# Antibody design review: the Phe27 face of a helix-turn-helix regulator

Target, a helix-turn-helix transcriptional regulator from Azospirillaceae: MTVTLTFREAECLRLLAEGEGVKHIAFELGIKPKSVDAYLLRARRKLGAKTSTHAVAVAMSMGLLKP

Starting antibody Fv, heavy and light variable domains: VH: QVQLVQSGAEVKKPGASVKVSCKASGYTFTQHLMHWVRQAPGQRPEWMGWIDPDDGETKYSQKFQDRVNLTRDTSASTVFMELINLRFEDTAIYYCIRHDRPAPWGQGTLVTVSS VL: EIVLTQSPLSLPVTLGQPASISCRSSQDLDSLDGPPQLNWFQQRPGQSPRRLIYKISNRDSGVPDRFSGSGSGTDFTLRISRVEAEDIGVYYCMQGYDYEFTFGQGTRLEIK

Computed backbone of the complex, before any changes:
């Protein structure tokens, strides 16, 4: 099973892994906090993760969050 | 390469309106808020508002909220700024700005209000 | 409304010497709900503004390392370690809390 995150989904997870909150991520990416929540939800579903913290860990173990 | 290309300079009389366009290229148009800022001669830039190109939501500065209207055409990757009931003090260069870490600016559109 | 006040408004400098520009915020930016959004812009004569510094101290891509930003709370500083002729222009601080931008009055940098 291959997991493919969109650029935005991976960006949101990467910033979250760096300790940025949703409002910070939204402002940095030039979108609204609601949009960040949507990207994070899509990423969690693709990764089979129940929480964003879990999604970060899964994505890192799969090499999906490299800069 | 991200580019914001604005429509050309305009000369208007007091009481008229102006609509300035800003065509975006080099990125996914709907994924970034677009701001509008103006700069009158010798003055600091002044924020007018933003539009979310994805859903058309807008927020306006209190100073301009009764006179400014921001719209977009997603098929043309273009935002528009309309300012109505023009006054002499509205003479300025108007800029569109993409909200991003590097914040690219349009080249500016000079609007001159004179009798 | 957040008001930004710059000093000095005019700054004559000698080439090769350092320059510093201060920006003071009417509100403590560390106390706002959200990240500190203090930026510095350079506007060369006849050009649109160009961002130099974002989030207080981060240089934008292609900005020379002689430019640095610092500060916290209500007090922020842009430093140029060695002024070059191409640095002539007006410098603005700007804040973007809640996606609403406000700018300082500008500091005109001129070579003596």

Residues are numbered sequentially along each chain, with no antibody numbering scheme. Every structure and binding verdict here comes from computation, not from experiment.

## The site

The antibody sits over a helix carrying the target's Lys23, His24, Phe27 and Glu28, the turn at Gly30, Ile31 and Lys32, and the beginning of the next helix.

In the starting model, heavy-chain His99 and light-chain Gln37 and Tyr99 surround the target's Phe27, while light-chain Pro35 rests on His24. Heavy-chain Leu33 makes a backbone hydrogen bond with Gly30, and heavy-chain Gln31 reaches Arg8. Heavy-chain Asp52, Asp55 and Glu57 all form salt bridges with Lys32, heavy-chain Arg101 and light-chain Lys55 with Glu28, and light-chain Asp33 with Lys23.

Each candidate is compared with the baseline, meaning the best design up to that point.

## CDR-L1 and contacts across the site

Light-chain G34R is predicted to be harmful. Gly34, in CDR-L1, has no steady target contact, and the arginine candidate yields no reliable bound structure to inspect. The loop may need glycine's backbone freedom, or a positive charge may be unwelcome near the target's Lys23. The starting design remains the baseline.

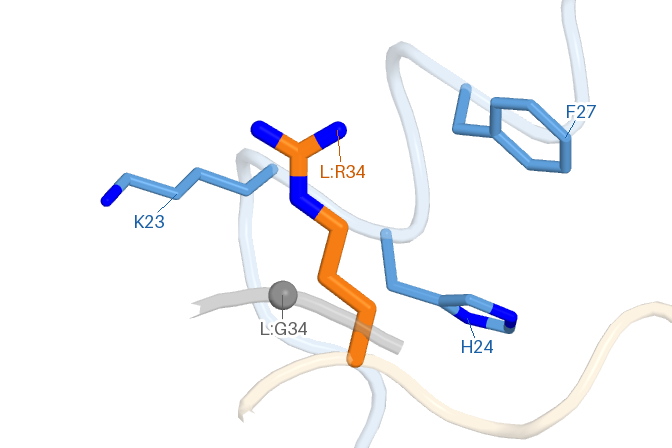
Light-chain G34R near target Lys23, His24 and Phe27, with the old side chain in gray, the new one in orange and target residues in blue. In every panel, a dashed line is a polar contact in that particular model; the discussion ignores those that don't recur across predictions.

A candidate combining heavy-chain Q31A and D52N with light-chain Q37H and Y99L has weaker predicted binding. In the baseline, these positions touch Arg8, pair with Lys32 and supply two contacts with Phe27, and the tyrosine also hydrogen-bonds to the Ile31 backbone. Asparagine gives up the charge and leucine the hydroxyl, but with four mutations and no trustworthy pose, the blame cannot be assigned. None is kept.

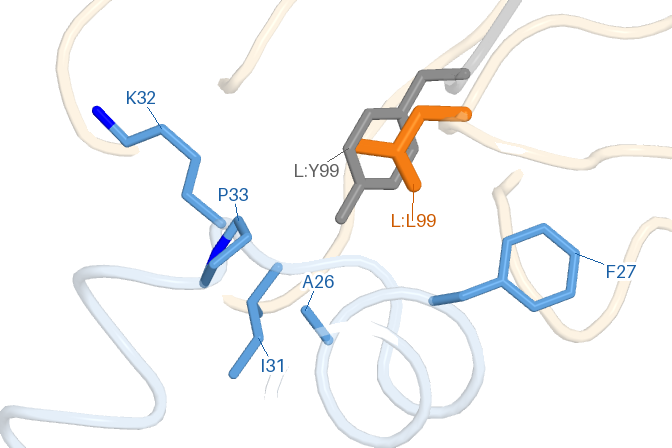
Light-chain Y99L beside target Ala26, Phe27, Ile31, Lys32 and Pro33.

## The CDR-H3 and CDR-L1 loops

Heavy-chain P102E is predicted to be strongly advantageous. Neither proline nor glutamate at this CDR-H3 position touches the target consistently, so direct contacts do not explain the gain. Removing the proline ring might let the loop carrying His99 and Arg101 settle differently, or the added negative charge might suit a lysine-rich site. This candidate becomes the baseline.

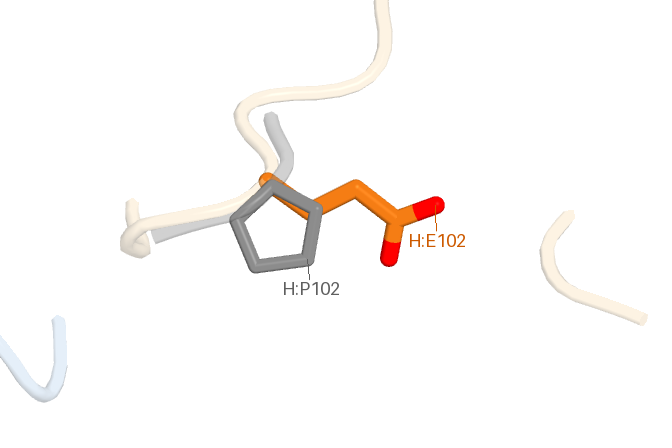
Heavy-chain P102E, with no target residue near enough to draw.

Light-chain Q37E is predicted to be tolerated, with no real gain. Gln37 lies against the target's Phe27, whereas glutamate makes no lasting contact. Meanwhile light-chain Pro35 picks up Lys23 and Phe27, and light-chain Pro36 also reaches Phe27, which may compensate. The baseline keeps glutamine.

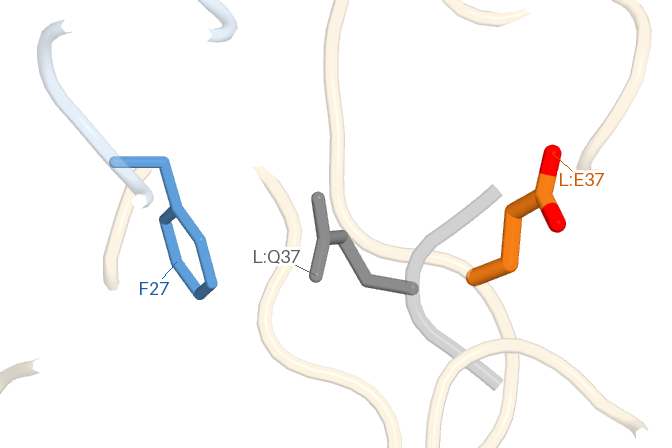
Light-chain Q37E next to target Phe27.

With light-chain P36V, predicted affinity rises. Valine, like the proline it replaces, stays clear of the target, but its neighbor Pro35 now touches Lys23 and Phe27 as well as His24. Replacing the second of two consecutive prolines plausibly lets the first lie closer along the helix. Similar Pro35 contacts appear with Q37E without a net benefit, so they may be only part of the explanation. Val36 joins the baseline.

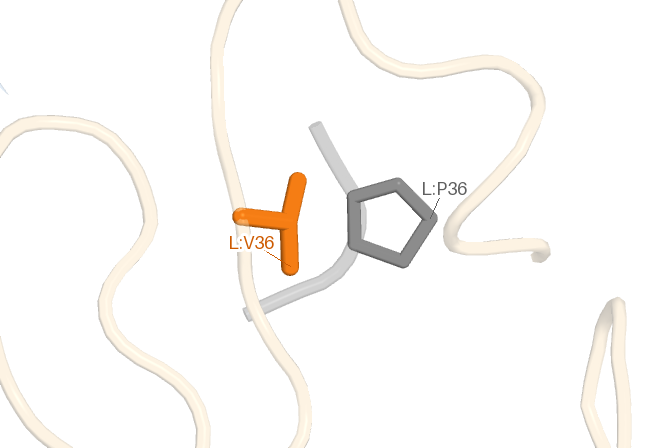
Light-chain P36V, with the previous binder overlaid on the new pose and no target residue within drawing range.

Heavy-chain H99Q is predicted to be severely damaging. His99 in CDR-H3 hydrogen-bonds to the backbone of the target's Phe27 and presses against Phe27 and Gly30. Glutamine does all of the same, so the contacts alone do not account for the loss. A flat, rigid imidazole may fit the end of this helix more snugly than a flexible amide can. Histidine stays.

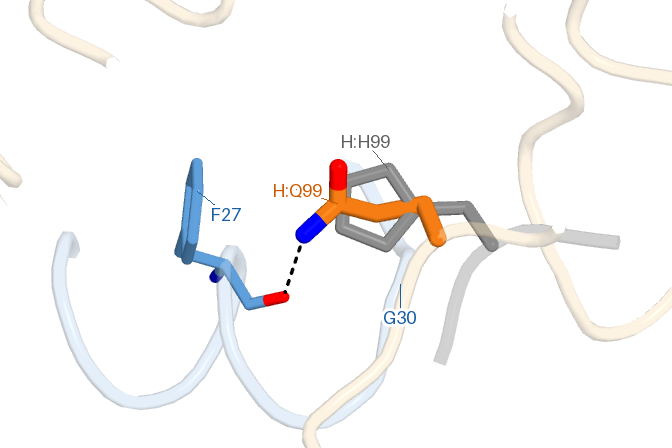
Heavy-chain H99Q against target Phe27 and Gly30.

## The light chain around Phe27

Light-chain Y99W is predicted to be harmless, leaving the design about level with the baseline. Tyr99 in CDR-L3 contacts Phe27 and by now hydrogen-bonds to the backbones of both Phe27 and Ile31. The larger indole spreads across Lys23, Ala26, Phe27 and Pro33 and keeps only the Ile31 bond, while heavy-chain Trp50 gains contact with Lys32. Broader packing may simply offset the lost hydrogen bond, and the baseline retains tyrosine.

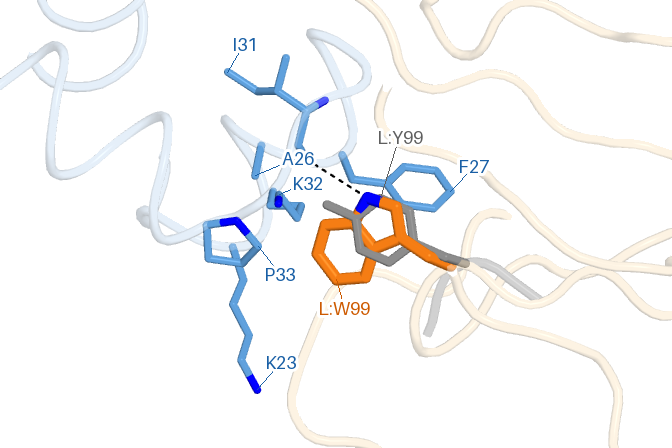
Light-chain Y99W among target Lys23, Ala26, Phe27, Ile31, Lys32 and Pro33.

Predicted binding is essentially unchanged by light-chain G96S. Gly96 in CDR-L3 only grazes the target's Phe27, and serine's small side chain makes a fuller contact. Elsewhere, heavy-chain Arg101 loses a backbone hydrogen bond that it makes with Glu28 in the baseline. There appears to be room for a side chain here, but the mutation is not carried forward.

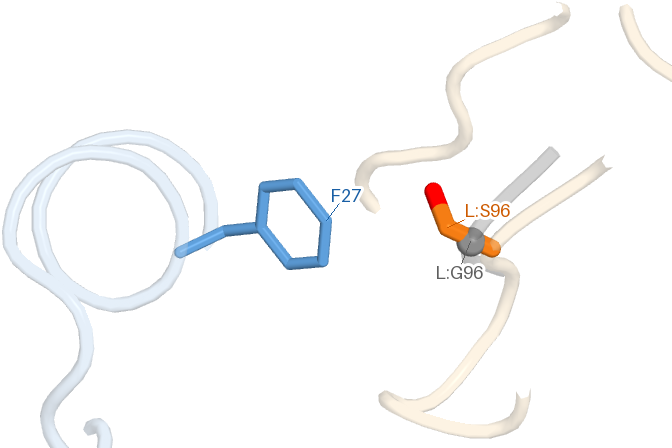
Light-chain G96S beside target Phe27.

Light-chain P35K is expected to hurt. Pro35 covers the target's Lys23, His24 and Phe27, while lysine holds on to His24 alone. A compact nonpolar ring probably suits this helix surface better than a long, flexible chain that also brings positive charge toward Lys23. Proline is retained.

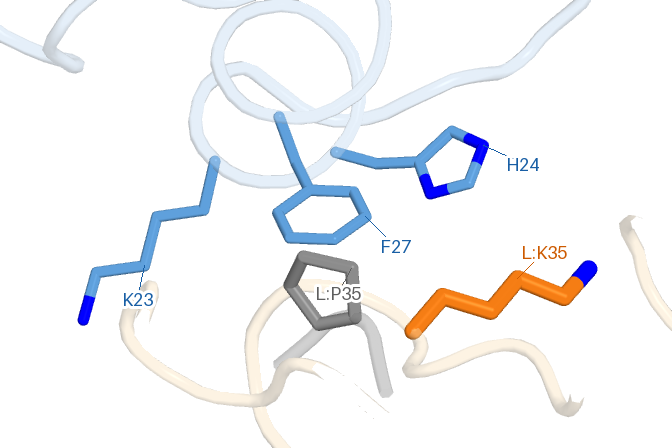
Light-chain P35K facing target Lys23, His24 and Phe27.

## Where both chains meet the turn

Predicted affinity falls sharply when heavy-chain L33E, W50T and E57D are combined with light-chain Y99E. In the baseline, Leu33 bonds to Gly30 through its backbone, Trp50 brushes Lys32, Glu57 pairs with Lys32, and light-chain Tyr99 rests on Phe27. The candidate cannot be placed on the target with confidence. Stripping out two aromatic rings and putting carboxylates beside nonpolar surface and backbone carbonyls could be costly, though no single mutation can be held responsible. The baseline stands.

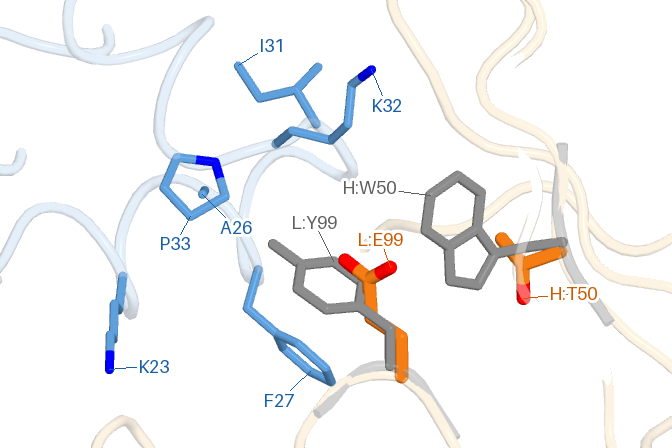
Light-chain Y99E and heavy-chain W50T, overlaid on the earlier design's pose near target Lys23, Ala26, Phe27, Ile31, Lys32 and Pro33.

Heavy-chain H99T is predicted to be very harmful. The shorter threonine keeps none of histidine's contacts with Phe27 and Gly30. Two further hydrogen bonds disappear, from heavy-chain His32 to the Leu29 backbone and between the backbones of heavy-chain Arg101 and Glu28. New packing by heavy-chain Leu33 on Gly30, Ile31 and Lys32 does not make up for this. Taken with the glutamine result, this suggests that the position needs both histidine's reach and its shape, and His99 stays.

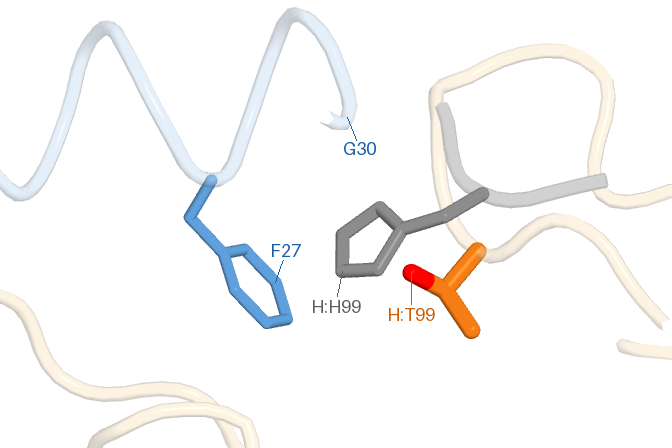
Heavy-chain H99T near target Phe27 and Gly30.

Heavy-chain R101K together with light-chain G96T, Y99W and E100I is predicted to be helpful. Thr96 packs against Phe27, which glycine only skims. Trp99 again covers Lys23, Ala26, Phe27 and Pro33, keeping the Ile31 backbone bond and giving up the one to Phe27. Light-chain position 100 has no steady target contact before or after. Lys101 scarcely reaches Glu28, losing arginine's salt bridge, packing and backbone hydrogen bond.

The rest of the interface shifts too. Heavy-chain Leu33 gains contact with Ile31, and heavy-chain Glu57 packs on Lys32 and adds a salt bridge to Lys34. The salt bridges from light-chain Asp33 to Lys23 and light-chain Lys55 to Glu28 vanish, as does the bond from heavy-chain His32 to Leu29. The antibody seems to trade polar contacts on the helix for closer packing at Phe27 and the turn. Y99W alone is neutral and the other three are not tested singly, so the credit belongs to the set. All four enter the baseline.

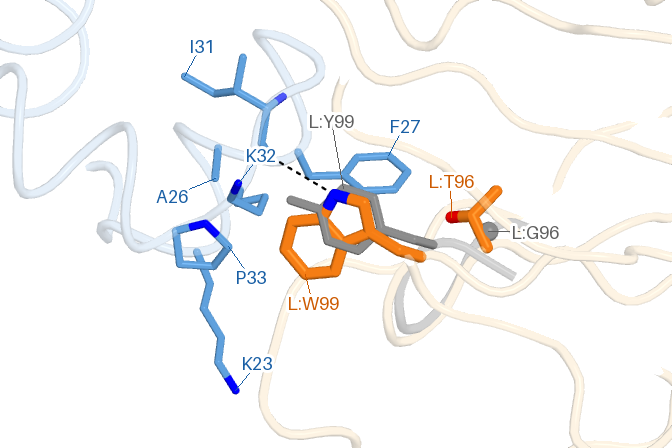
Light-chain Y99W and G96T with target Lys23, Ala26, Phe27, Ile31, Lys32 and Pro33.

## CDR-H2 at the lysines, and CDR-H3

Heavy-chain E57W weakens predicted binding. Glu57 in CDR-H2 forms salt bridges with the target's Lys32 and Lys34. Tryptophan still lies against Lys32 but can form neither ion pair, and its extra surface apparently does not compensate. The mutation is dropped.

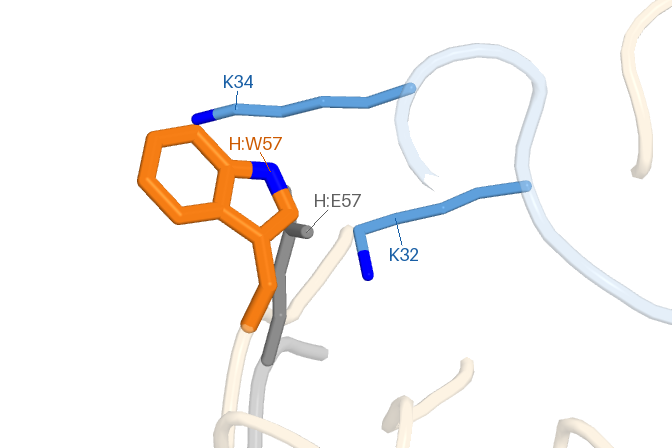
Heavy-chain E57W by target Lys32 and Lys34.

Heavy-chain E57Q is also expected to hurt. Glutamine is nearly the same size as glutamate and preserves the packing on Lys32, yet both salt bridges are lost. This closer comparison points to negative charge as the feature that matters, and Glu57 remains.

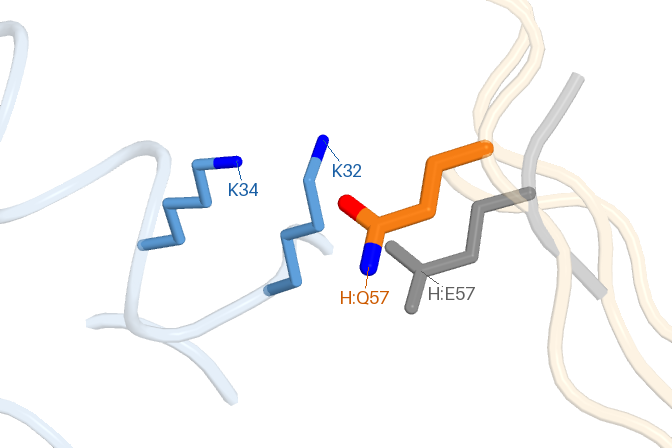
Heavy-chain E57Q by target Lys32 and Lys34.

Heavy-chain A103S is predicted to be tolerated, with little effect either way. Neither side chain at this CDR-H3 position engages the target steadily, so the added hydroxyl has no evident partner there. The baseline keeps alanine.

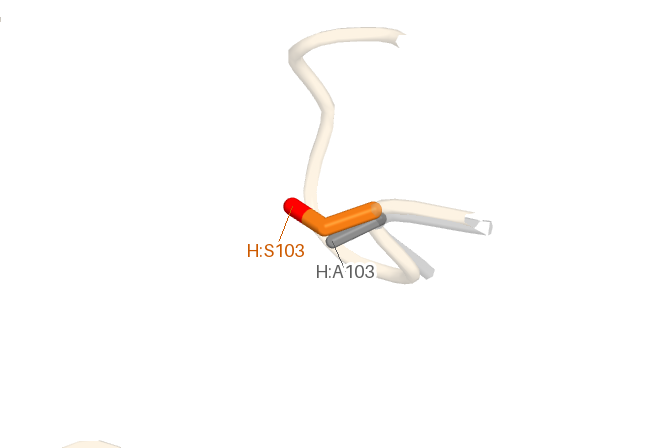
Heavy-chain A103S, with no target residue close enough to show.

## The assembled interface

The best design carries heavy-chain R101K and P102E and light-chain P36V, G96T, Y99W and E100I. Its predicted binding is far stronger than that of the start, although confidence in the modelled interface is only moderate.

Its sequence: VH: QVQLVQSGAEVKKPGASVKVSCKASGYTFTQHLMHWVRQAPGQRPEWMGWIDPDDGETKYSQKFQDRVNLTRDTSASTVFMELINLRFEDTAIYYCIRHDKEAPWGQGTLVTVSS VL: EIVLTQSPLSLPVTLGQPASISCRSSQDLDSLDGPVQLNWFQQRPGQSPRRLIYKISNRDSGVPDRFSGSGSGTDFTLRISRVEAEDIGVYYCMQTYDWIFTFGQGTRLEIK

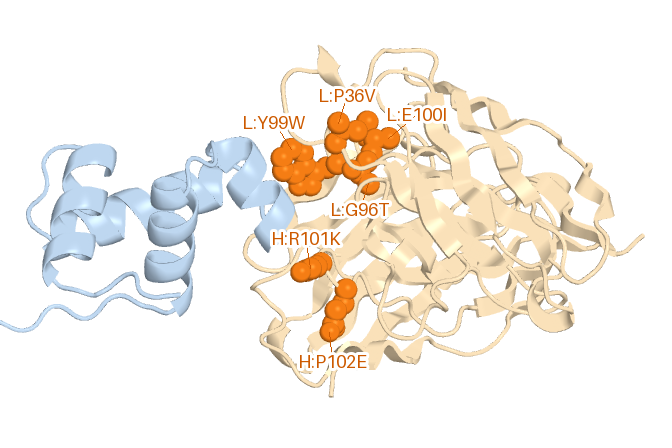
The whole final complex, with the target in pale blue, the binder in pale orange and side chains that differ from the start as orange spheres.

## What this target wants

The predictions favor close packing around the target's Phe27, with hydrogen bonds to the exposed backbone nearby. Heavy-chain position 99 is the most sensitive to single mutations and prefers histidine to glutamine or threonine. Light-chain position 35 prefers proline to lysine, position 99 accepts tyrosine or tryptophan, and position 96 has room for serine or threonine. Heavy-chain Leu33 at the turn and Gln31 at Arg8 persist in the model, though neither is tested alone.

At Lys32 and Lys34, the predictions favor acidic partners, most clearly heavy-chain Glu57, flanked by Asp52 and Asp55. The salt bridges to Glu28 and Lys23 look more negotiable, since the best design does without them. Positions off the contact surface also count, with glutamate at heavy-chain 102 and valine at light-chain 36 each preferred to proline.

The predictions argue against replacing heavy-chain His99, neutralizing heavy-chain Glu57, putting positive side chains at light-chain positions 34 and 35, and exchanging several contact residues at once for smaller or acidic ones.